Lecture Notes: Residue Changes in a Minibinder Against a DUF1311 Domain-Containing Protein

The target is a DUF1311 domain-containing protein from Parvularcula marina.

Target sequence: MKLIMCTAACMTASIPFTAMAQPAPEELVSLAAGELSEEKVETLSRCVALAQIDLAELEARAEERGGEVPPPISKARDTAEEVTAIWQQALEEKLKPAAEETGADEEISALKADTEAWAAEIDQPENRDEKIATRRDCATKVMQAISAVK

Starting binder sequence: ESEEERKKRIASLIERYMEALDLLEDAYIKRRDSDDADDDDIDEDIDYARSKYEKAKDKLSDAVEKSGNPIAKRLFDLFVDAEDIYFAIVIPD

Folding the sequences together gives this model.
Amino acid sequence: MKLIMCTAACMTASIPFTAMAQPAPEELVSLAAGELSEEKVETLSRCVALAQIDLAELEARAEERGGEVPPPISKARDTAEEVTAIWQQALEEKLKPAAEETGADEEISALKADTEAWAAEIDQPENRDEKIATRRDCATKVMQAISAVK
Amino acid sequence: ESEEERKKRIASLIERYMEALDLLEDAYIKRRDSDDADDDDIDEDIDYARSKYEKAKDKLSDAVEKSGNPIAKRLFDLFVDAEDIYFAIVIPD
């Protein structure tokens, strides 16, 4: 069973203690969130869902290997987890200003329900072209954020 | 090179990278959807697209690195790795 919703918070708590040679995930999130937070909430929510679908696919491939994970697949899973966290935090930052407004919880619940329905539909084989196009749009957003730096 | 000129150059390199990425994805999807994966024209299209992709990726990587912002470089490398995952693991099946 996946503890992924719990582990999203636990992933931030389990950041390795031994080396911080690379920028902390918070700095990556700040750069991405600063540029991506101007996007529609619906778009960001879909990018989170696609990242989670890709991560689930990688986890399924790891399971097929009987628990031993070759280094390329282990690296791919680590990458997917970090990308997922970046999208998730960008979405959370976008939603943060609504905390003091009446009806914000209902709007967030509706967003989650709409995104879950979309994800179930997009993962169907007949919708493969739309899934690919959406994934590409998400990648474009990240690259645009990089071009805006300093 | 001014900051504005650098941003414009990086934006152009991003556009070329995204175009090469689209070309590579189209070639892989065409092969996956083909009834006959032994078509030599399909293999040639993939080889061409991969060469263009690697060139565009290398040029953009160099420009991002020379920008002097290590956070931008890390984010770029992370998402390039994510795209490589997609092509190596997700699309082929």

All structures here are computed models, and whether a mutation strengthened, weakened or left binding unchanged was likewise judged by computation, not by experiment.

The first variant changed the parent sequence, meaning the best design so far and here the starting binder, by one mutation: lysine 7 to arginine, in the binder's helix 1. It was predicted to be neutral, so the parent stayed as it was. Lysine 7 had only grazed the target's Lys150, and arginine 7 made no lasting contact. The swap keeps the positive charge at a position that contributes little, which probably explains the small effect.

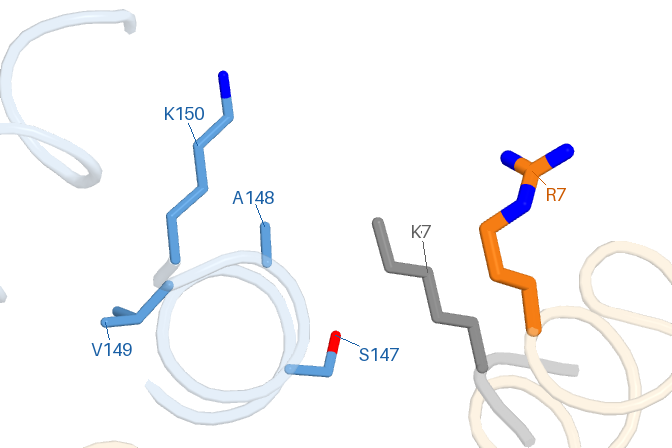
Lysine 7 to arginine, with the old side chain in gray, the new one in orange and the target's Ser147, Ala148, Val149 and Lys150 in blue. These views use one predicted model apiece and draw its polar contacts as dashes; the text counts only contacts that most of the models share.

The second variant carried leucine 21 to valine, also in helix 1. It ranked level with the parent sequence, which was kept. Neither the leucine nor the valine held any lasting contact with the target. Several contacts shifted elsewhere, including the loss of a salt bridge between the binder's Arg74 and the target's Glu82, but with no net predicted effect. Trading one nonpolar side chain for a slightly smaller one away from the contacts would be expected to matter little.

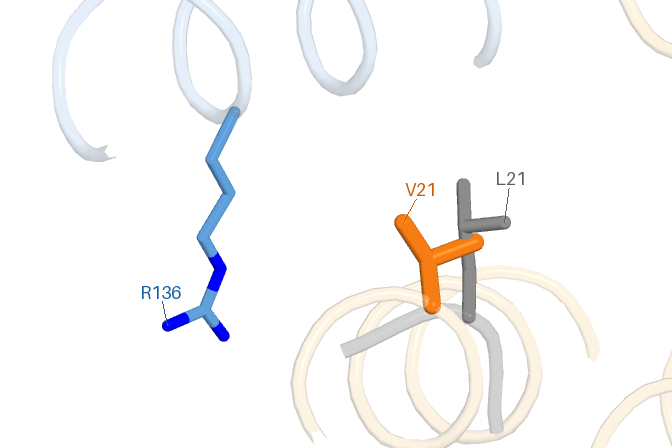
Leucine 21 to valine, with the target's Arg136 drawn.

The third variant made one mutation in the middle of helix 1, methionine 18 to valine. Predicted binding was far weaker, and the parent sequence was retained. Methionine 18 had lain against the target's Ala139 and Thr140, whereas valine 18 made only slight contact with Thr140. Both side chains are nonpolar, so the likely problem is size: valine is shorter and fills less of the space between the helices.

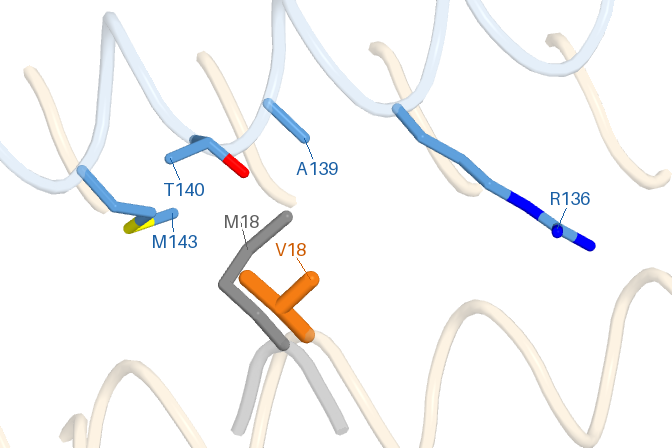
Methionine 18 to valine, with the target's Arg136, Ala139, Thr140 and Met143 drawn.

Next came tyrosine 86 to methionine, near the end of helix 3. This variant ranked lower than the parent sequence and was not carried forward. Tyrosine 86 had rested against the target's Arg135. Methionine 86 still did, and it also reached Asp54, so contact at the position itself was not lost. However, the neighboring binder residue Glu83 no longer formed its salt bridge with Arg135. One inference is that a flexible, nonpolar chain is a poorer partner for a charged arginine than an aromatic ring with a hydroxyl group.

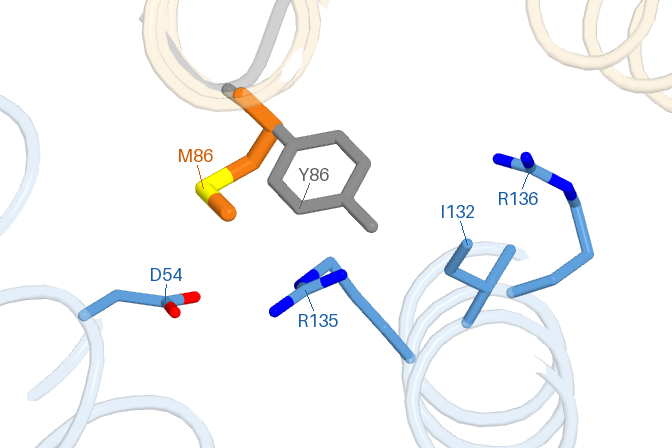
Tyrosine 86 to methionine, with the target's Asp54, Ile132, Arg135 and Arg136 drawn.

The fifth variant combined three mutations: glutamate 83 to aspartate and tyrosine 86 to phenylalanine, both in helix 3, and aspartate 93 to lysine, in the loop at the end of the chain. Together they were predicted to be deleterious, and the parent sequence remained in place. Glutamate 83 had paired with the target's Arg135, but the shorter aspartate did not reach a lasting contact. Phenylalanine 86 kept its contact with Arg135. Aspartate 93 had formed a salt bridge with the target's Arg61, and lysine 93 merely brushed it. Placing a positive charge near an arginine is expected to be unfavorable, although the separate contributions cannot be told apart.

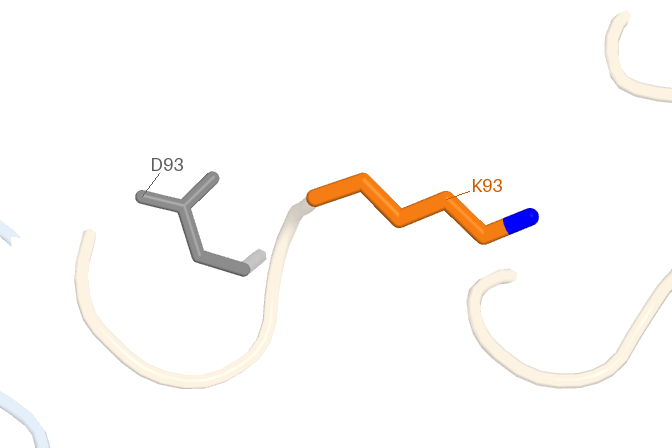
Aspartate 93 to lysine, with the old binder laid onto the new pose and no target residue close enough to be drawn.

The sixth variant changed phenylalanine 79 to histidine, in helix 3. Predicted binding was stronger, and this variant became the new parent sequence. Phenylalanine 79 had touched the target's Val83, Ile86, Trp87 and Val142, while histidine 79 lay against Met143 instead. The binder's Met18 also gained contact with Met143 and gave up Thr140. The list of contacts became shorter rather than longer, so contacts alone do not explain the gain. It can only be inferred that a smaller, more polar aromatic ring is acceptable here.

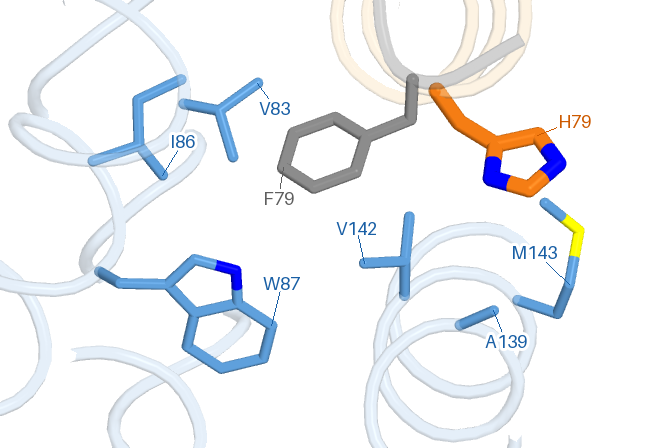
Phenylalanine 79 to histidine, with the target's Val83, Ile86, Trp87, Ala139, Val142 and Met143 drawn.

Three helix 1 mutations were then made in that parent: methionine 18 to tyrosine, aspartate 22 to isoleucine and aspartate 33 to glutamate. The combination was predicted to destabilize the complex strongly, so the parent was unchanged. Tyrosine 18 kept Ala139 but lost Met143. Isoleucine 22 still touched the target's Arg136 but could not form the salt bridge that aspartate 22 had made. Glutamate 33 preserved the salt bridge with Arg128. Losing a negative charge beside an arginine is a plausible cost, as is the bulkier, more polar ring at position 18, but the variant does not separate them.

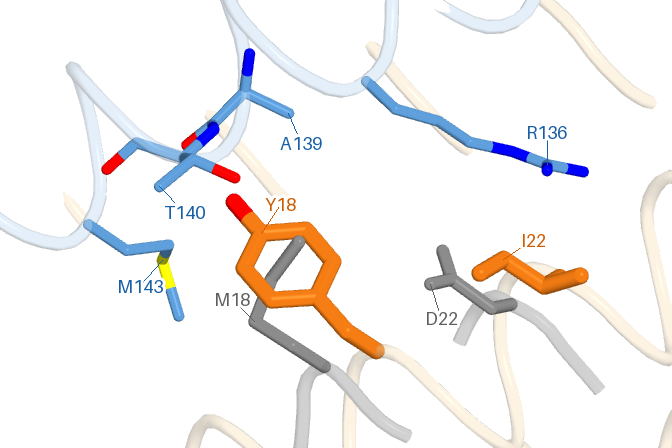
Methionine 18 to tyrosine and aspartate 22 to isoleucine, with the target's Arg136, Ala139, Thr140 and Met143 drawn.

The eighth variant carried alanine 72 to valine, near the start of helix 3. It ranked far lower than the parent sequence, which stayed in use. Alanine 72 had made only faint contact with the target's Ile146 and Val149, and valine 72 touched both more firmly. The nearby binder residue Asn69 lost its contact with Val149. More contact at the mutated position thus came with a much worse prediction. The likeliest reading is that the space here is tight and suits a very small side chain.

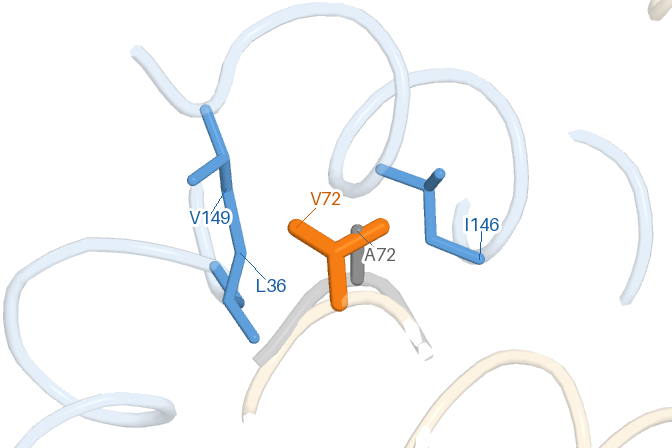
Alanine 72 to valine, with the target's Leu36, Ile146 and Val149 drawn.

The ninth variant joined isoleucine 14 to valine and glutamate 19 to alanine, both in helix 1, with isoleucine 85 to asparagine in helix 3. It was predicted to be beneficial and became the new parent sequence. Valine 14 kept contact with the target's Met143 but lost Ser147. Neither side chain at position 19 made lasting contact. Asparagine 85 touched only Ala76, where isoleucine had also met Leu58 and Thr79. The backbone of the binder's Val90 gained a hydrogen bond to Arg61, while Glu83 lost its salt bridge with Arg135. The contacts do not clearly account for the gain, and no single mutation can be given the credit.

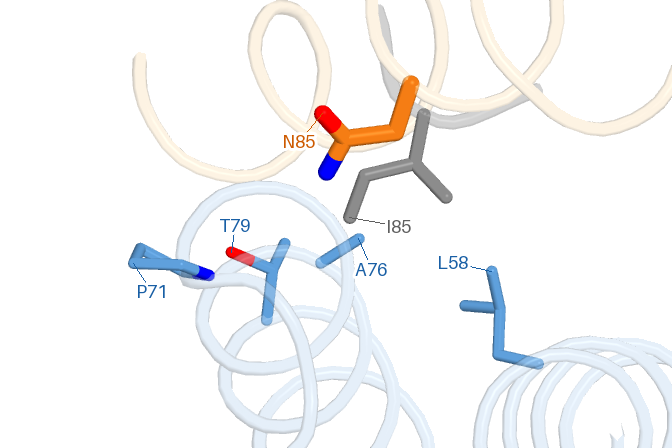
Isoleucine 85 to asparagine, with the target's Leu58, Pro71, Ala76 and Thr79 drawn.

Three mutations were next tested together: aspartate 22 to asparagine in helix 1, asparagine 69 to aspartate in the loop before helix 3, and isoleucine 89 to tyrosine in helix 3. The variant was predicted to be neutral, and the parent was kept. Asparagine 22 touched Arg136 but had no charge with which to form the former salt bridge. Aspartate 69 kept Val149 and added Lys150, including a hydrogen bond from its side chain to that residue's backbone. Tyrosine 89 reached Leu58, Arg61, Ile73 and Ala76, and the backbone hydrogen bond at position 89 to Arg61 survived. Gains and losses may have offset one another.

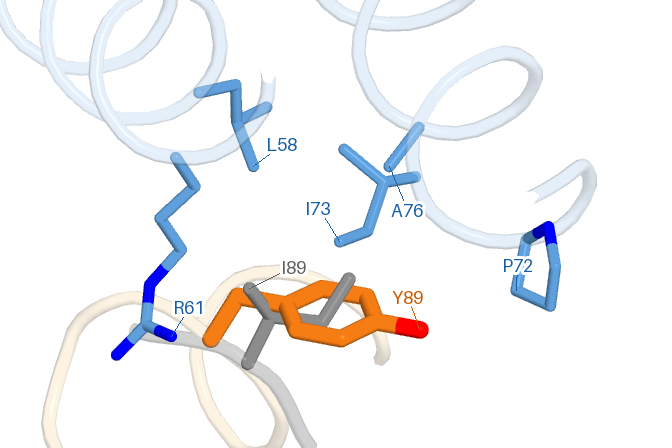
Isoleucine 89 to tyrosine, with the target's Leu58, Arg61, Pro72, Ile73 and Ala76 drawn.

Another triple variant held lysine 7 to arginine in helix 1, and alanine 72 to proline and alanine 82 to tyrosine in helix 3. Predicted binding was far weaker, and the parent sequence stood. Tyrosine 82 made a hydrogen bond with the target's Asp54 and touched Thr79, Ala80 and Val83, all more than alanine 82 had done. Proline 72 met Val149. Yet the whole binder shifted, and the binder's Ile29 lost Ile132. Proline tends to disturb helices, which may have contributed, but this variant alone cannot assign the blame.

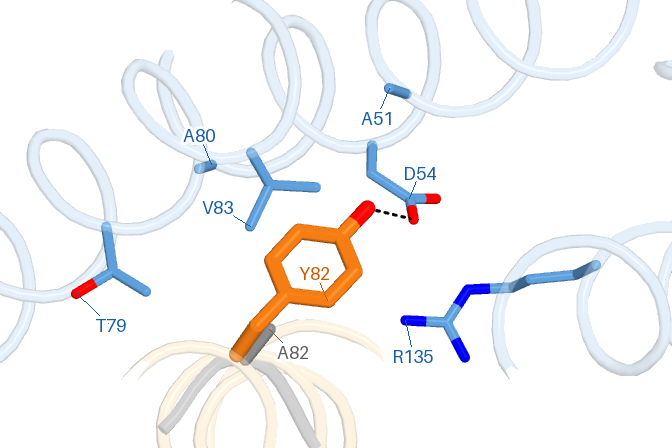
Alanine 82 to tyrosine, with the target's Ala51, Asp54, Thr79, Ala80, Val83 and Arg135 drawn.

The twelfth variant combined glutamate 25 to aspartate and arginine 32 to alanine, in helix 1, with lysine 73 to glutamine in helix 3. It ranked lower, so the parent remained. Aspartate 25 retained the salt bridge with the target's Arg136, but the binder's neighboring Asp26 lost its own bridge to that arginine. Arginine 32 had sat near the target's Arg128, and alanine removed that clash of positive charges. Position 73 made no lasting contact either way. The weakened charge pairing around Arg136 may be part of the cause, though the three effects are not separated.

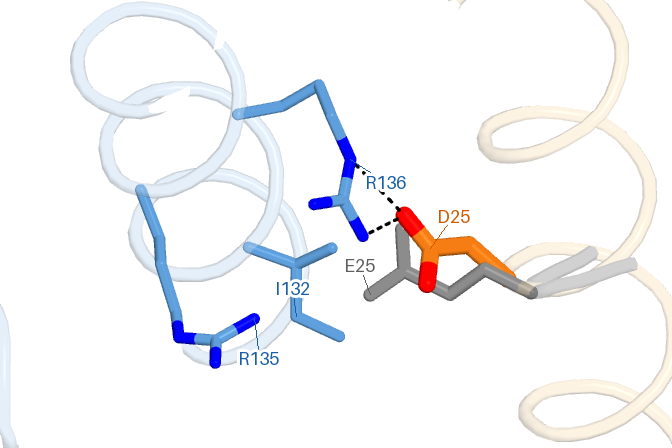
Glutamate 25 to aspartate, with the target's Ile132, Arg135 and Arg136 drawn.

The next variant carried arginine 32 to leucine and aspartate 33 to glutamate in helix 1, and aspartate 93 to asparagine in the final loop. It came out level with the parent sequence, which was not replaced. Leucine 32 only grazed Arg128, without arginine's repelling charge. Glutamate 33 kept the salt bridge with Arg128, as expected from its matching charge. Asparagine 93 still touched Arg61 but lost the salt bridge there. The combination leaves open whether small effects canceled.

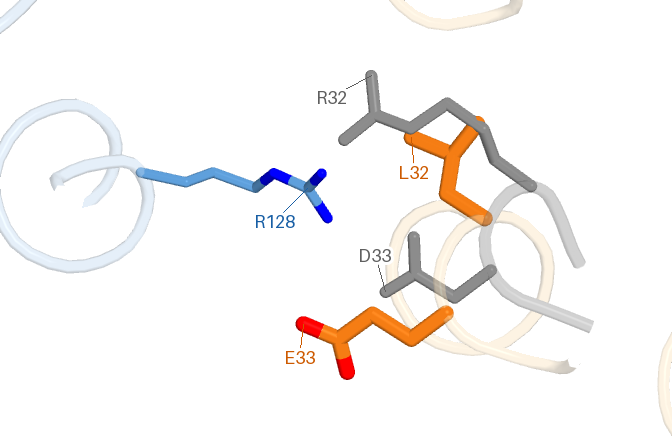
Arginine 32 to leucine and aspartate 33 to glutamate, with the target's Arg128 drawn.

The fourteenth variant made alanine 72 to proline alone. It was predicted to be strongly deleterious, and the parent was kept. Proline 72 made only light contact with Ile146 and Val149, much as alanine had with Ile146. Nearby, the binder's Asn69 lost Val149 and Phe76 lost Ile146. Proline is larger than alanine and fits poorly within a helix, so either property could be responsible. This result shows that the proline is enough by itself for a large predicted loss.

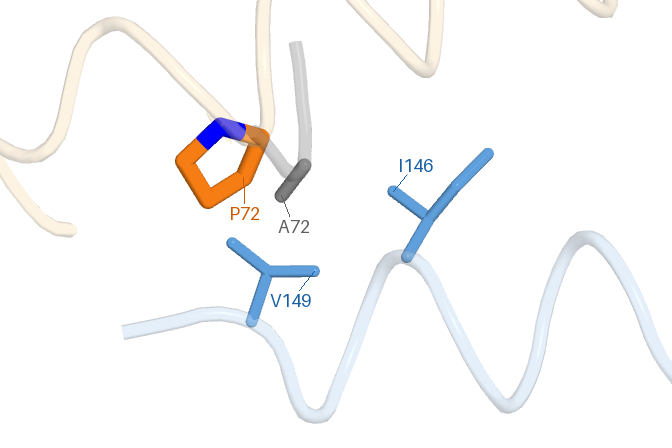
Alanine 72 to proline, with the target's Ile146 and Val149 drawn.

Isoleucine 71 to valine, one position earlier in helix 3, was tested next. The mutation was predicted to be neutral, and the parent did not change. Both side chains lay against the target's Leu31, Ala32 and Val149. Valine is slightly smaller but equally nonpolar, which fits the unchanged contacts and ranking.

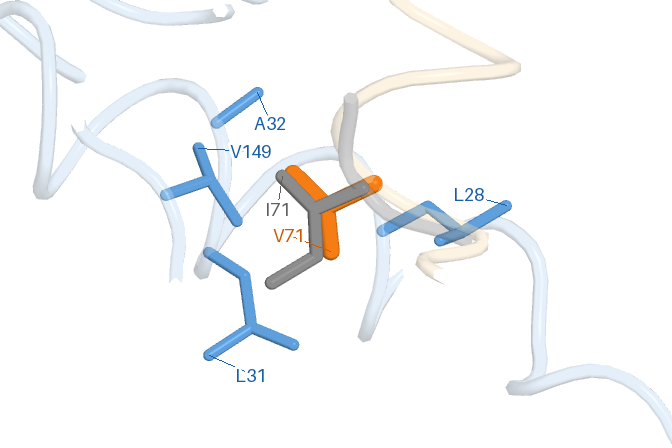
Isoleucine 71 to valine, with the target's Leu28, Leu31, Ala32 and Val149 drawn.

Lysine 7 to arginine was then made alone in the current parent. Predicted binding was again essentially unchanged, and the parent was retained. Lysine 7 had lightly touched the stretch from Ser147 to Lys150, while arginine 7 settled against Lys150. Any benefit from the added contact may be offset by bringing two positive charges together.

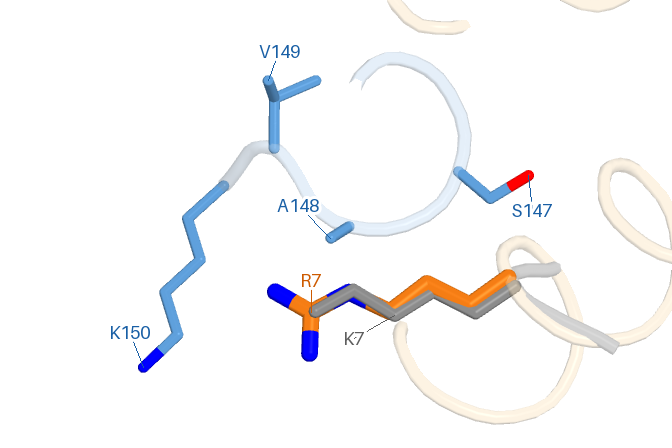
Lysine 7 to arginine in the later parent, with the target's Ser147, Ala148, Val149 and Lys150 drawn.

The seventeenth variant contained only isoleucine 89 to tyrosine, in helix 3. It ranked about equal to the parent sequence, which was kept. Tyrosine 89 gained contact with Leu58 and Ala76, and the backbone hydrogen bond to Arg61 was preserved. Elsewhere, the binder's Glu25 lost its salt bridge with Arg136 and Ile10 lost Ser147. The larger ring adds local contact, but those distant losses may offset it.

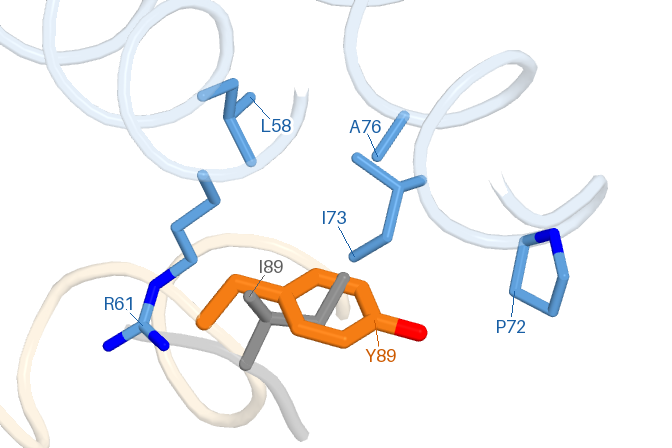
Isoleucine 89 to tyrosine alone, with the target's Leu58, Arg61, Pro72, Ile73 and Ala76 drawn.

The overall best design was therefore the ninth variant, which combines phenylalanine 79 to histidine with isoleucine 14 to valine, glutamate 19 to alanine and isoleucine 85 to asparagine. Its predicted binding is far stronger than that of the starting binder.

Final binder sequence: ESEEERKKRIASLVERYMAALDLLEDAYIKRRDSDDADDDDIDEDIDYARSKYEKAKDKLSDAVEKSGNPIAKRLFDLHVDAEDNYFAIVIPD

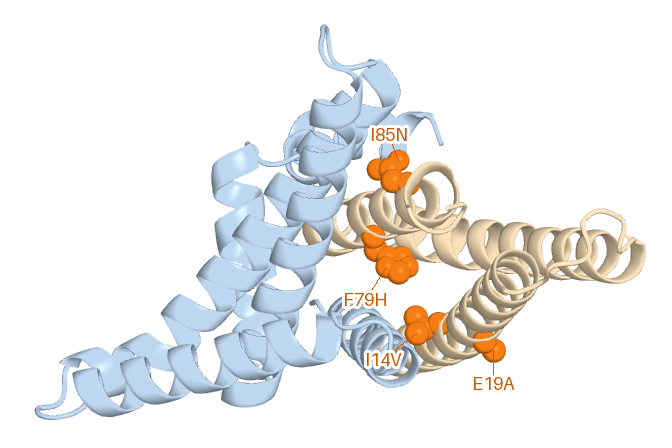
The whole final complex, with the target in pale blue, the binder in pale orange and the side chains that differ from the start as orange spheres.

What do the predictions favor in a binder for this target? In helix 1, they favor a long, flexible, nonpolar side chain at position 18, against Ala139 and Met143. Valine there was strongly unfavorable by itself, and tyrosine appeared in a strongly unfavorable combination. Position 14 can be valine, at least alongside the other changes in the final design.

The same helix faces the target's arginines with negative charges: Asp22, Glu25 and Asp26 toward Arg136, and Asp33 toward Arg128. Acidic residues suit these places, and glutamate 33 kept its salt bridge both times it was tried. The evidence for each charge is less certain, because asparagine 22 was tolerated within a neutral combination and every change at these positions came with others.

In helix 3, position 72 calls for alanine. Valine and proline each brought a large predicted loss on their own, so added bulk should be avoided there, and extra contact should not be mistaken for improvement. Position 71 accepts isoleucine or valine against Leu31, Ala32 and Val149. Histidine is favored over phenylalanine at position 79, although the contacts do not show why. Tyrosine is the safer choice at position 86, beside Arg135, since methionine was unfavorable alone and phenylalanine was part of an unfavorable combination. Position 89 takes isoleucine or tyrosine, and both leave its backbone hydrogen bond to Arg61 intact.

Near the end of the chain, aspartate 93 can pair with Arg61. Asparagine was tolerated in a neutral combination, while lysine appeared in an unfavorable one, so a positive charge is best avoided there. Position 7, at the edge of the interface, accepts either lysine or arginine with little predicted effect.